Antibody variants against a cyanobacterial DUF5648 domain

The target is a DUF5648 domain-containing protein from unclassified Cyanobacteriota.

Target sequence: MSIITPVYEYYAETPIWRYQYSPSPDIGEGWKRSGVAFFAFGSGEPNTVPVYRFFAKDPWRYYYSTNSTPPQGWLQDGPAFYAYKAQPASGSIPLYQYSAQNPWRYQYSLKDDLVSSGKAPGWTFEDAAFYIFDATPAV

Starting antibody Fv, numbered sequentially along each chain: VH: QVQLVQSGAEVKKPGSSVKVSCEASGVTFNRDEISWVRQAPGQGLEWMGGIFVKQRFPNYAQKFQGRVTITADGLTSTVYMELSRLRSEDTAVYFCARGPDPSSAGGGRLDIWGQGTMVTVSA VL: DIQMTQSPSSLSASVGDRVTITCRASQSIYKVLNWYQQKPGKAPSLLIFSADSLASGVPSRFSGSGSGTDFTLTISSLQPEDFATYYCQQGFSLSYTFGQGTKVEIK

Folding the sequences together gives this model.
Amino acid sequence: MSIITPVYEYYAETPIWRYQYSPSPDIGEGWKRSGVAFFAFGSGEPNTVPVYRFFAKDPWRYYYSTNSTPPQGWLQDGPAFYAYKAQPASGSIPLYQYSAQNPWRYQYSLKDDLVSSGKAPGWTFEDAAFYIFDATPAV
Amino acid sequence: QVQLVQSGAEVKKPGSSVKVSCEASGVTFNRDEISWVRQAPGQGLEWMGGIFVKQRFPNYAQKFQGRVTITADGLTSTVYMELSRLRSEDTAVYFCARGPDPSSAGGGRLDIWGQGTMVTVSA
Amino acid sequence: DIQMTQSPSSLSASVGDRVTITCRASQSIYKVLNWYQQKPGKAPSLLIFSADSLASGVPSRFSGSGSGTDFTLTISSLQPEDFATYYCQQGFSLSYTFGQGTKVEIK
Repeated sequence: MSIITPVYEYYAETPIWRYQYSPSPDIGEGWKRSGVAFFAFGSGEPNTVPVYRFFAKDPWRYYYSTNSTPPQGWLQDGPAFYAYKAQPASGSIPLYQYSAQNPWRYQYSLKDDLVSSGKAPGWTFEDAAFYIFDATPAV
Repeated sequence: QVQLVQSGAEVKKPGSSVKVSCEASGVTFNRDEISWVRQAPGQGLEWMGGIFVKQRFPNYAQKFQGRVTITADGLTSTVYMELSRLRSEDTAVYFCARGPDPSSAGGGRLDIWGQGTMVTVSA
Repeated sequence: DIQMTQSPSSLSASVGDRVTITCRASQSIYKVLNWYQQKPGKAPSLLIFSADSLASGVPSRFSGSGSGTDFTLTISSLQPEDFATYYCQQGFSLSYTFGQGTKVEIK
């Protein structure tokens, strides 16, 4: 049985502007929920892998990857949700990674054209991160 | 309610090592950041290092790199700081202090402090 | 390591005075700047976090401001119990640092 769940975007402005993504409807004090960013698996399913949350300082920032090995300077905070590492046959779509400076931070979007269309000044497009859903199936 | 209780005062000879314990209470210990801060008589606060308990990842101030080791025991909710090759300049009160979960709260502040442990290094 | 420079090193003031202590970071730390109060013989206690947020139970006469490299702690009306040493601390990098401290003496 596949359990697809909303994954919310959270942001915090102080002490440093930063983003998190979590299926939890509340991730604690100081975080504001922007809304549902995408839909993913809440637990491991056939052909899915964990998407790990990583955090770092200098500045405080968060990063999501199917690679369990932290990049240099990052610490792994365990699985956040489950997704496809490569696009399977049906239903899933890419989630695109974007980064910015001042402060160094990451954001994820279903759209691949935010930089090329001029709608995300100061951001860098970093291609697809993993494969997820833009909605749950109808009841 | 979180409390940090440290081990008792120590008198040490130059060249030896000291290991100070910091026992925490609370359901979130394994997610906390625990720091060690020392204060020599009449002097200011000096951060020595800390540990992200969940990741078991210690960080050390450059000045203490190679002399300080910080470890955590989740079963006893205790963090240890060991300082080696002691000198008279290491005579100080050593505090442990807690920061909130760095992965959610952003970390970096020290909101709960232990009572301090006096370490005296003399011949 | 990020250097934190406090000013002044000490000051004397009367009850009721407005007291200002400054802290400068050697590089931008955004708002990741905390202030602590320490009374003689006691552990430090958190006053202000994230540059301008009051810690629980701290009187409203304490306030903080600043962003980037320059930060200020203000006591709007000094009280006798405010005799203490005050420290700033950056939590931005993996290696935290404190300012050298400011001793506040009541005249």

All structures here are computed, so read every effect on binding as a prediction, not a measurement.

Is binding to the target preserved in the heavy-chain Ile34 to Val variant?

Prediction: Yes, essentially preserved. Neither side chain makes steady contact with the target from this CDR-H1 position. Neighboring heavy-chain Glu33 gains a salt bridge to target Lys57, without an evident benefit. The starting design remains the template, the best design so far on which each variant is built.

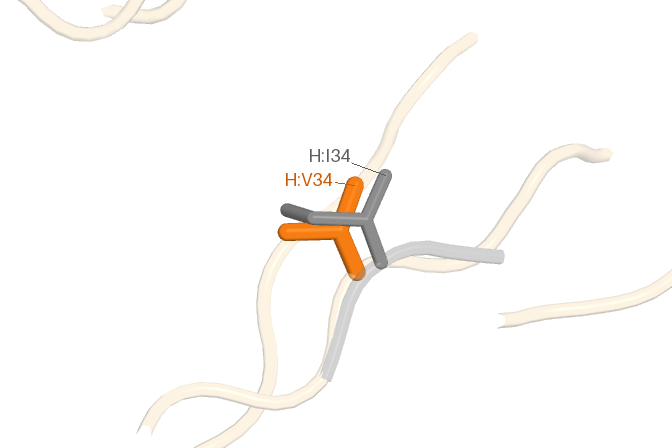
Heavy-chain Ile34 to Val, with the old side chain gray and the new one orange; target residues, blue in these close-ups, are too distant to appear here. Only one of the repeated predictions is pictured each time, with dashes for its possible hydrogen bonds; some don't hold up in repeat predictions, and the text doesn't count them.

Does light-chain Tyr30 to Leu compromise binding relative to the template?

Prediction: Yes, it compromises it severely. The CDR-L1 tyrosine rests against target Ile16 and Pro103, and with leucine the complex cannot be modeled reliably. Leucine may fit this loop surface poorly despite being hydrophobic. Tyr30 stays.

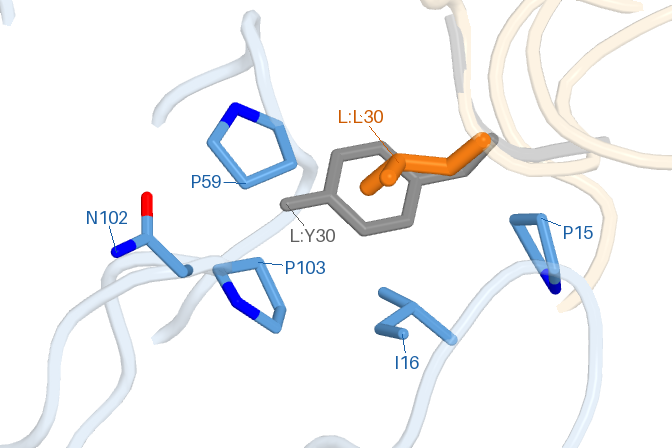
Light-chain Tyr30 to Leu, near target Pro15, Ile16, Pro59, Asn102 and Pro103.

Does the heavy-chain Ser103 to Leu mutation tend to improve or spoil binding?

Prediction: It tends to improve it. In CDR-H3, serine hydrogen-bonds to target Asp77, and its backbone to target Gln20 and Tyr62. Leucine keeps the backbone bond to Gln20, forms one to target Trp31, and now lies against target Arg53, Tyr62 and Asp77 on the strands. The heavy-chain Glu33 salt bridge to target Lys57 also appears. Covering an aromatic ring and the carbon portions of charged side chains probably outweighs serine's lost hydrogen bond. This variant becomes the template.

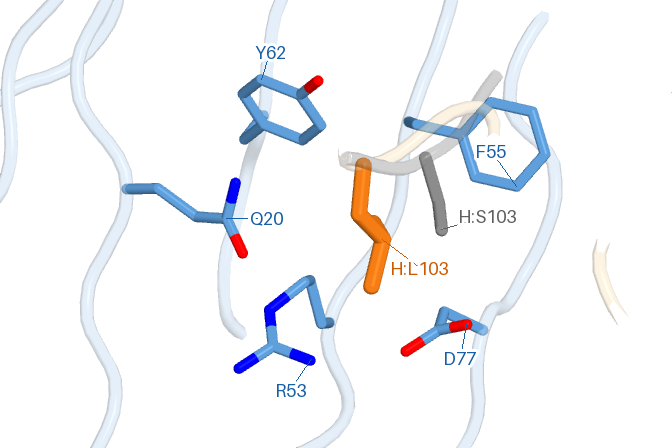
Heavy-chain Ser103 to Leu, among target Gln20, Arg53, Phe55, Tyr62 and Asp77.

Does light-chain Tyr30 to Ile help or hurt?

Prediction: It hurts badly. In this template the tyrosine touches target Ile16, Asn102 and Pro103, whereas isoleucine yields no trustworthy bound arrangement. As with leucine, a branched aliphatic group seems a poor stand-in for the flat ring. The mutation is dropped.

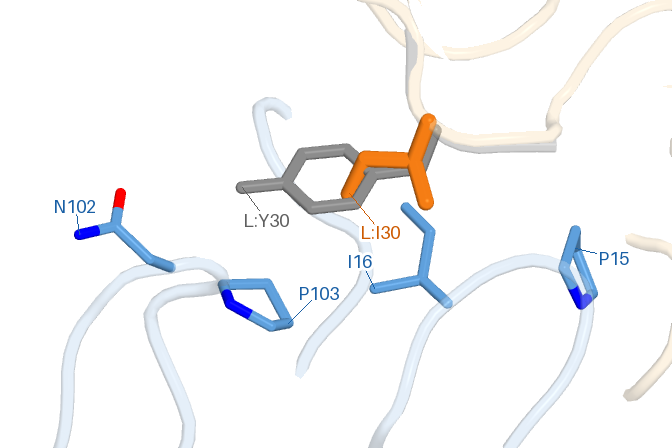
Light-chain Tyr30 to Ile, laid onto the template's pose beside target Pro15, Ile16, Asn102 and Pro103.

How does binding shift, if at all, with heavy-chain Gly107 to Pro plus light-chain Phe92 to Tyr?

Prediction: It shifts upward. The CDR-H3 glycine has no lasting target contact, while proline meets target Pro15, Arg18 and Trp60. In CDR-L3, tyrosine repeats phenylalanine's contacts with target Ile16, Asp58 and Pro59, including the backbone-to-backbone hydrogen bond with Asp58. Light-chain Leu94 gains a backbone bond to target Lys57, though heavy-chain Ala105 loses hold of target Arg18, Gly30 and Trp31. Proline may add nonpolar surface and stiffen the loop, but neither mutation can be credited alone. Both enter the template.

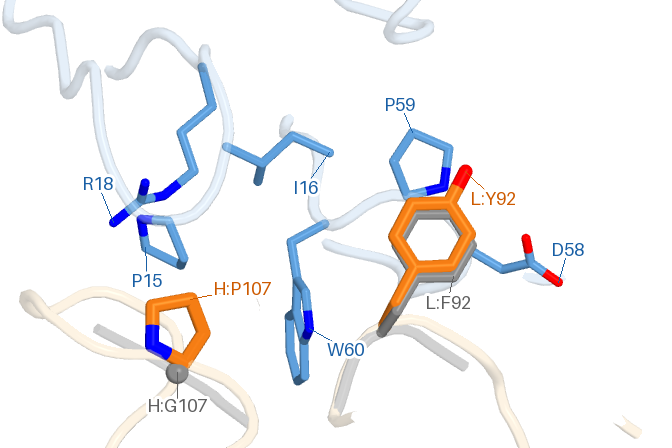
Light-chain Phe92 to Tyr and heavy-chain Gly107 to Pro, with target Pro15, Ile16, Arg18, Asp58, Pro59 and Trp60.

Is binding preserved in the light-chain Val32 to Leu variant?

Prediction: Yes, it is about the same. The CDR-L1 valine sits against target Pro15 and Ile16, and leucine extends that contact to target Trp60. This nonpolar patch apparently accommodates the extra carbon without rewarding it. The template keeps Val32.

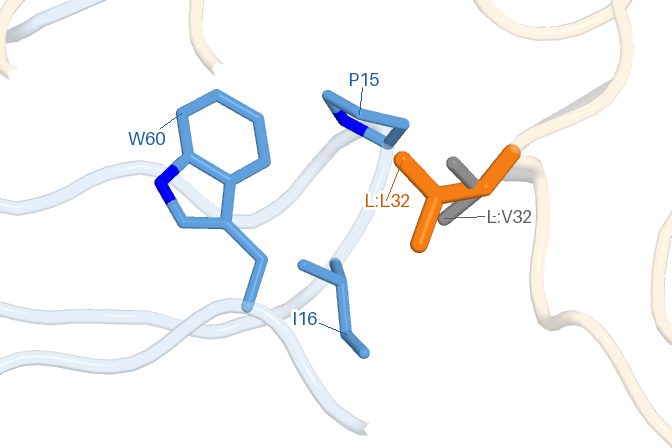
Light-chain Val32 to Leu, next to target Pro15, Ile16 and Trp60.

Does heavy-chain Phe52 to Leu compromise binding relative to the template?

Prediction: Yes, and by a wide margin. The CDR-H2 phenylalanine spans target Phe55, Lys57, Trp60 and Leu75, while leucine retains only Phe55. Light-chain Leu94 also loses its backbone bond to target Lys57. The broad ring seems needed to fill this largely hydrophobic site, and Phe52 is retained.

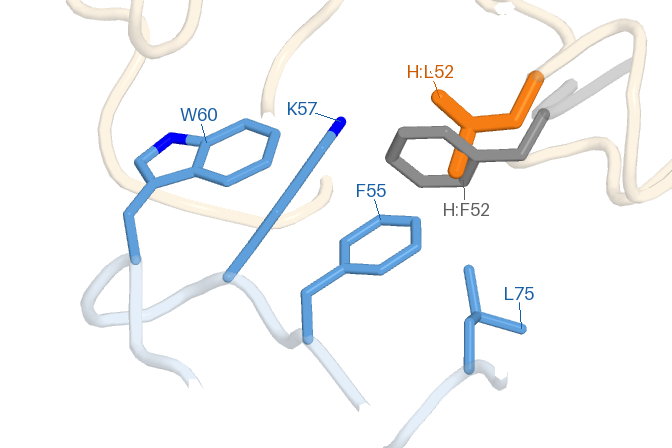
Heavy-chain Phe52 to Leu, amid target Phe55, Lys57, Trp60 and Leu75.

Do heavy-chain Leu103 to Gln and Ser104 to Leu together tend to improve or spoil binding?

Prediction: They tend to spoil it. Glutamine keeps the backbone bonds to target Gln20 and Trp31 and still touches target Phe55 and Tyr62, but gives up leucine's contact with target Arg53 and Asp77. At the adjacent CDR-H3 position, serine and leucine alike only graze target Arg18, Ile27 and Trp31. Poorer packing at 103 is a plausible cause, although the mutations are not separated. Neither is kept.

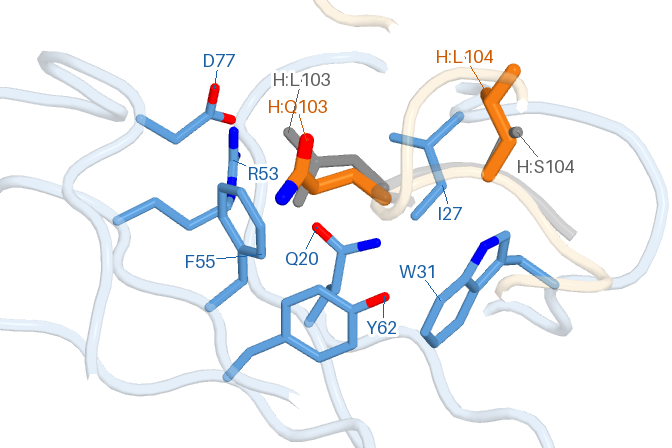
Heavy-chain Leu103 to Gln and Ser104 to Leu, with target Gln20, Ile27, Trp31, Arg53, Phe55, Tyr62 and Asp77.

Does heavy-chain Phe52 to Arg help or hurt?

Prediction: It hurts greatly. Where phenylalanine nestles among target Phe55, Lys57, Trp60 and Leu75, arginine leaves the placement of the antibody uncertain. A flexible, positively charged side chain probably suits neither the hydrophobic surface nor the nearby lysine. The template is unchanged.

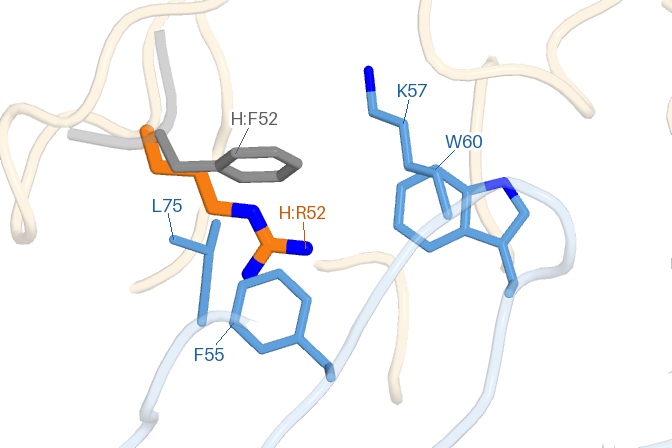
Heavy-chain Phe52 to Arg, superimposed on the template's pose with target Phe55, Lys57, Trp60 and Leu75.

Which way, if any, does binding shift with heavy-chain Leu103 to Asn plus light-chain Ser50 to Val?

Prediction: It shifts downward. Asparagine keeps the backbone bonds and the contact with target Tyr62, and hydrogen-bonds to target Asp77, but no longer covers target Arg53 or Phe55. In CDR-L2, valine touches target Pro15 just as serine does. The backbones of heavy-chain Ser104 and Ala105 gain bonds to target Arg18, Ala105 regains target Gly30, and heavy-chain Pro107 leaves target Pro15. The decline fits a preference for nonpolar bulk at 103, though the valine could contribute. Both mutations are set aside.

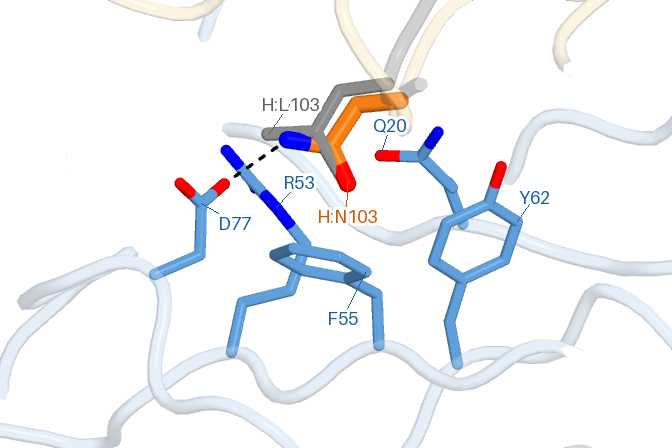
Heavy-chain Leu103 to Asn, near target Gln20, Arg53, Phe55, Tyr62 and Asp77.

Is binding preserved in the heavy-chain Gly106 to Asn variant?

Prediction: Preserved and improved. The CDR-H3 glycine only skims target Arg18, and asparagine only skims target Thr14 and Pro15, so direct contact explains little. Heavy-chain Ser104 and Ala105 gain backbone bonds to target Arg18, Ala105 meets target Gly30, and heavy-chain Pro107 leaves target Pro15. An unfavorable approach between the positive charges of heavy-chain Arg31 and target Arg53 also disappears. Asparagine may help by settling the loop, though the previous variant shows that the same Arg18 bonds do not guarantee a gain. Asn106 joins the template.

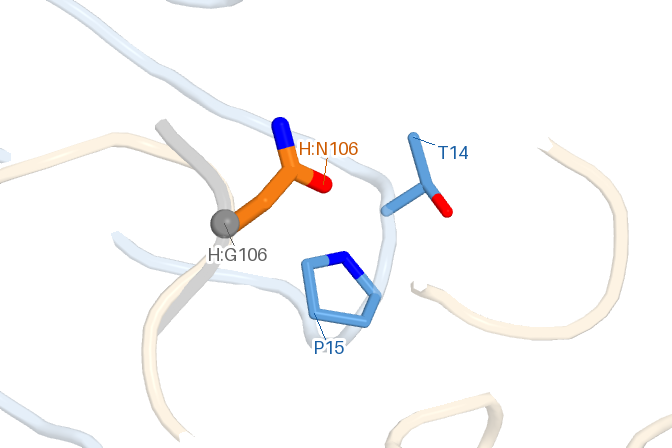
Heavy-chain Gly106 to Asn, beside target Thr14 and Pro15.

Does light-chain Lys31 to Met compromise binding relative to the template?

Prediction: No, it matches it. Both residues lie against target Pro15 and hydrogen-bond to it backbone to backbone, and methionine also reaches target Thr14. This CDR-L1 position seems to work through its backbone and carbon chain, with little need for the charge. Lys31 stays.

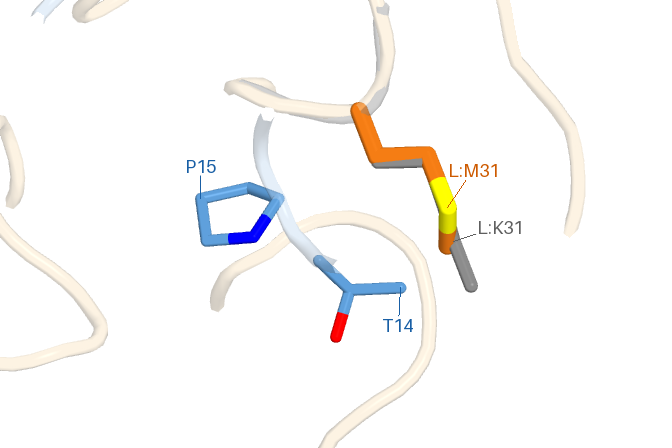
Light-chain Lys31 to Met, alongside target Thr14 and Pro15.

Does pairing heavy-chain Pro107 to Gly with light-chain Tyr96 to Phe tend to improve or spoil binding?

Prediction: It tends to spoil it. Proline rests on target Trp60, which glycine hardly reaches. The CDR-L3 tyrosine lies along target Lys57 and hydrogen-bonds to it, while phenylalanine, lacking the hydroxyl, merely brushes it. Heavy-chain Phe52 and Pro102 lose target Trp60, light-chain Tyr30 loses target Asn102, and heavy-chain Arg31 again nears target Arg53. New contacts from light-chain Val32 to target Trp60 and light-chain Tyr92 to target Asp58 apparently fail to compensate. Either mutation could be responsible, and neither is adopted.

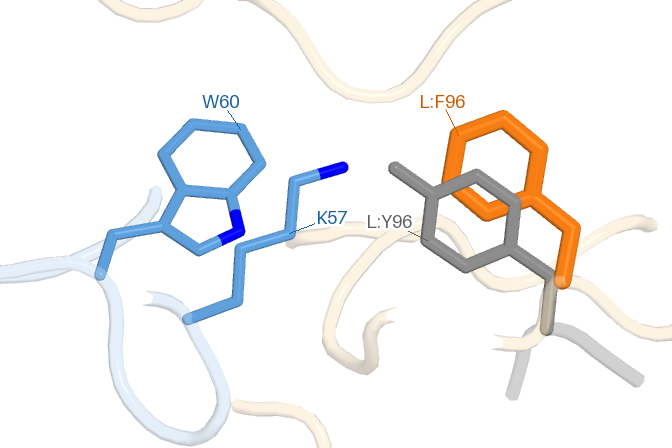
Light-chain Tyr96 to Phe, with target Lys57 and Trp60.

Does heavy-chain Leu103 to Ile help or hurt?

Prediction: Neither. Isoleucine keeps the backbone bonds to target Gln20 and Trp31 and still covers target Arg53, Tyr62 and Asp77. It loses target Phe55, and heavy-chain Asp101 comes close to the likewise negative target Asp77, without a clear cost. Nonpolar bulk appears to matter more here than exact branching. The template keeps Leu103.

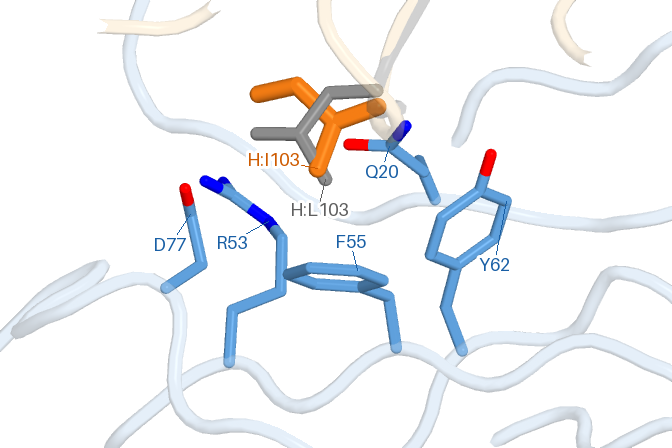
Heavy-chain Leu103 to Ile, among target Gln20, Arg53, Phe55, Tyr62 and Asp77.

How does binding shift, if at all, with light-chain Tyr30 to Asn plus Val32 to Ala?

Prediction: It doesn't shift appreciably. Both smaller residues still touch target Ile16, but position 30 loses target Asn102 and Pro103, and position 32 loses target Pro15. Light-chain Lys31 picks up target Thr14. The contacts do not explain why this pair is tolerated when leucine and isoleucine at 30 fare so poorly in earlier templates, but the ring is evidently not always essential. The pair is not carried forward.

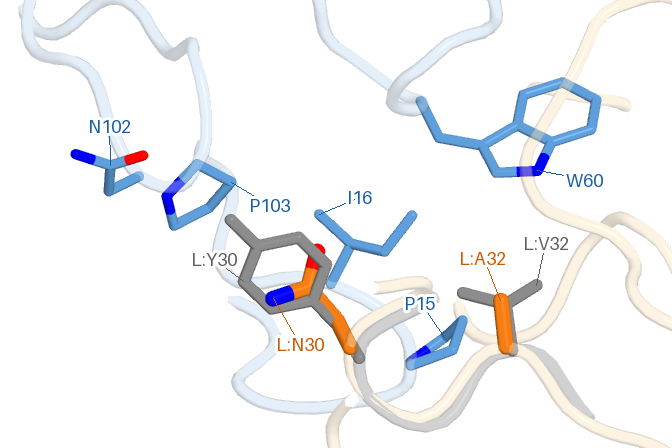
Light-chain Tyr30 to Asn and Val32 to Ala, near target Pro15, Ile16, Trp60, Asn102 and Pro103.

The best design overall carries heavy-chain Ser103 to Leu, Gly106 to Asn and Gly107 to Pro, along with light-chain Phe92 to Tyr. Its interface is modeled with confidence, and it is predicted to bind far better than the starting design.

Final sequence: VH: QVQLVQSGAEVKKPGSSVKVSCEASGVTFNRDEISWVRQAPGQGLEWMGGIFVKQRFPNYAQKFQGRVTITADGLTSTVYMELSRLRSEDTAVYFCARGPDPLSANPGRLDIWGQGTMVTVSA VL: DIQMTQSPSSLSASVGDRVTITCRASQSIYKVLNWYQQKPGKAPSLLIFSADSLASGVPSRFSGSGSGTDFTLTISSLQPEDFATYYCQQGYSLSYTFGQGTKVEIK

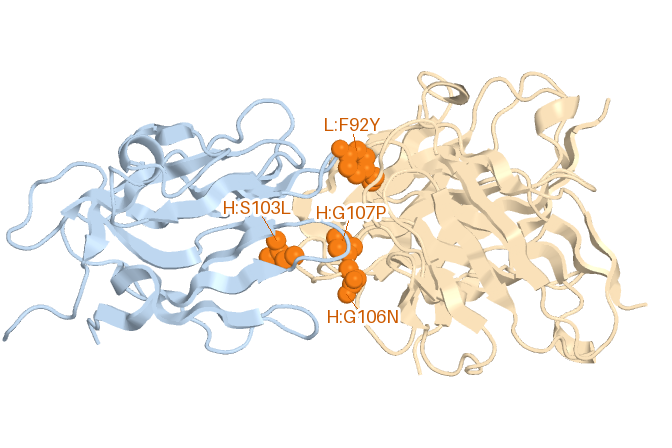
The final complex, with the target pale blue, the antibody pale orange and the side chains that differ from the start as orange spheres.

What does this target want from a binder? The predictions favor an aromatic ring at heavy-chain 52, spanning target Phe55, Lys57, Trp60 and Leu75, and leucine or isoleucine at heavy-chain 103, over target Arg53, Tyr62 and Asp77. They favor a CDR-H3 whose backbone bonds to target Arg18, Gln20 and Trp31, with asparagine rather than glycine at heavy-chain 106. Heavy-chain Pro107 against target Trp60, light-chain Tyr92 along target Ile16, Asp58 and Pro59, and light-chain Tyr96 bonded to target Lys57 are worth keeping, although each is tested only in a pair. The final model also has salt bridges from heavy-chain Arg31 and Lys54 to target Asp77 and from heavy-chain Glu33 to target Lys57, whose individual value is untested.

The predictions argue against leucine or arginine at heavy-chain 52, leucine or isoleucine in place of light-chain Tyr30 and, less certainly, polar amides at heavy-chain 103. Heavy-chain 34 and light-chain 31 and 32 tolerate the changes tried, but extra nonpolar contact at those light-chain positions brings no predicted gain.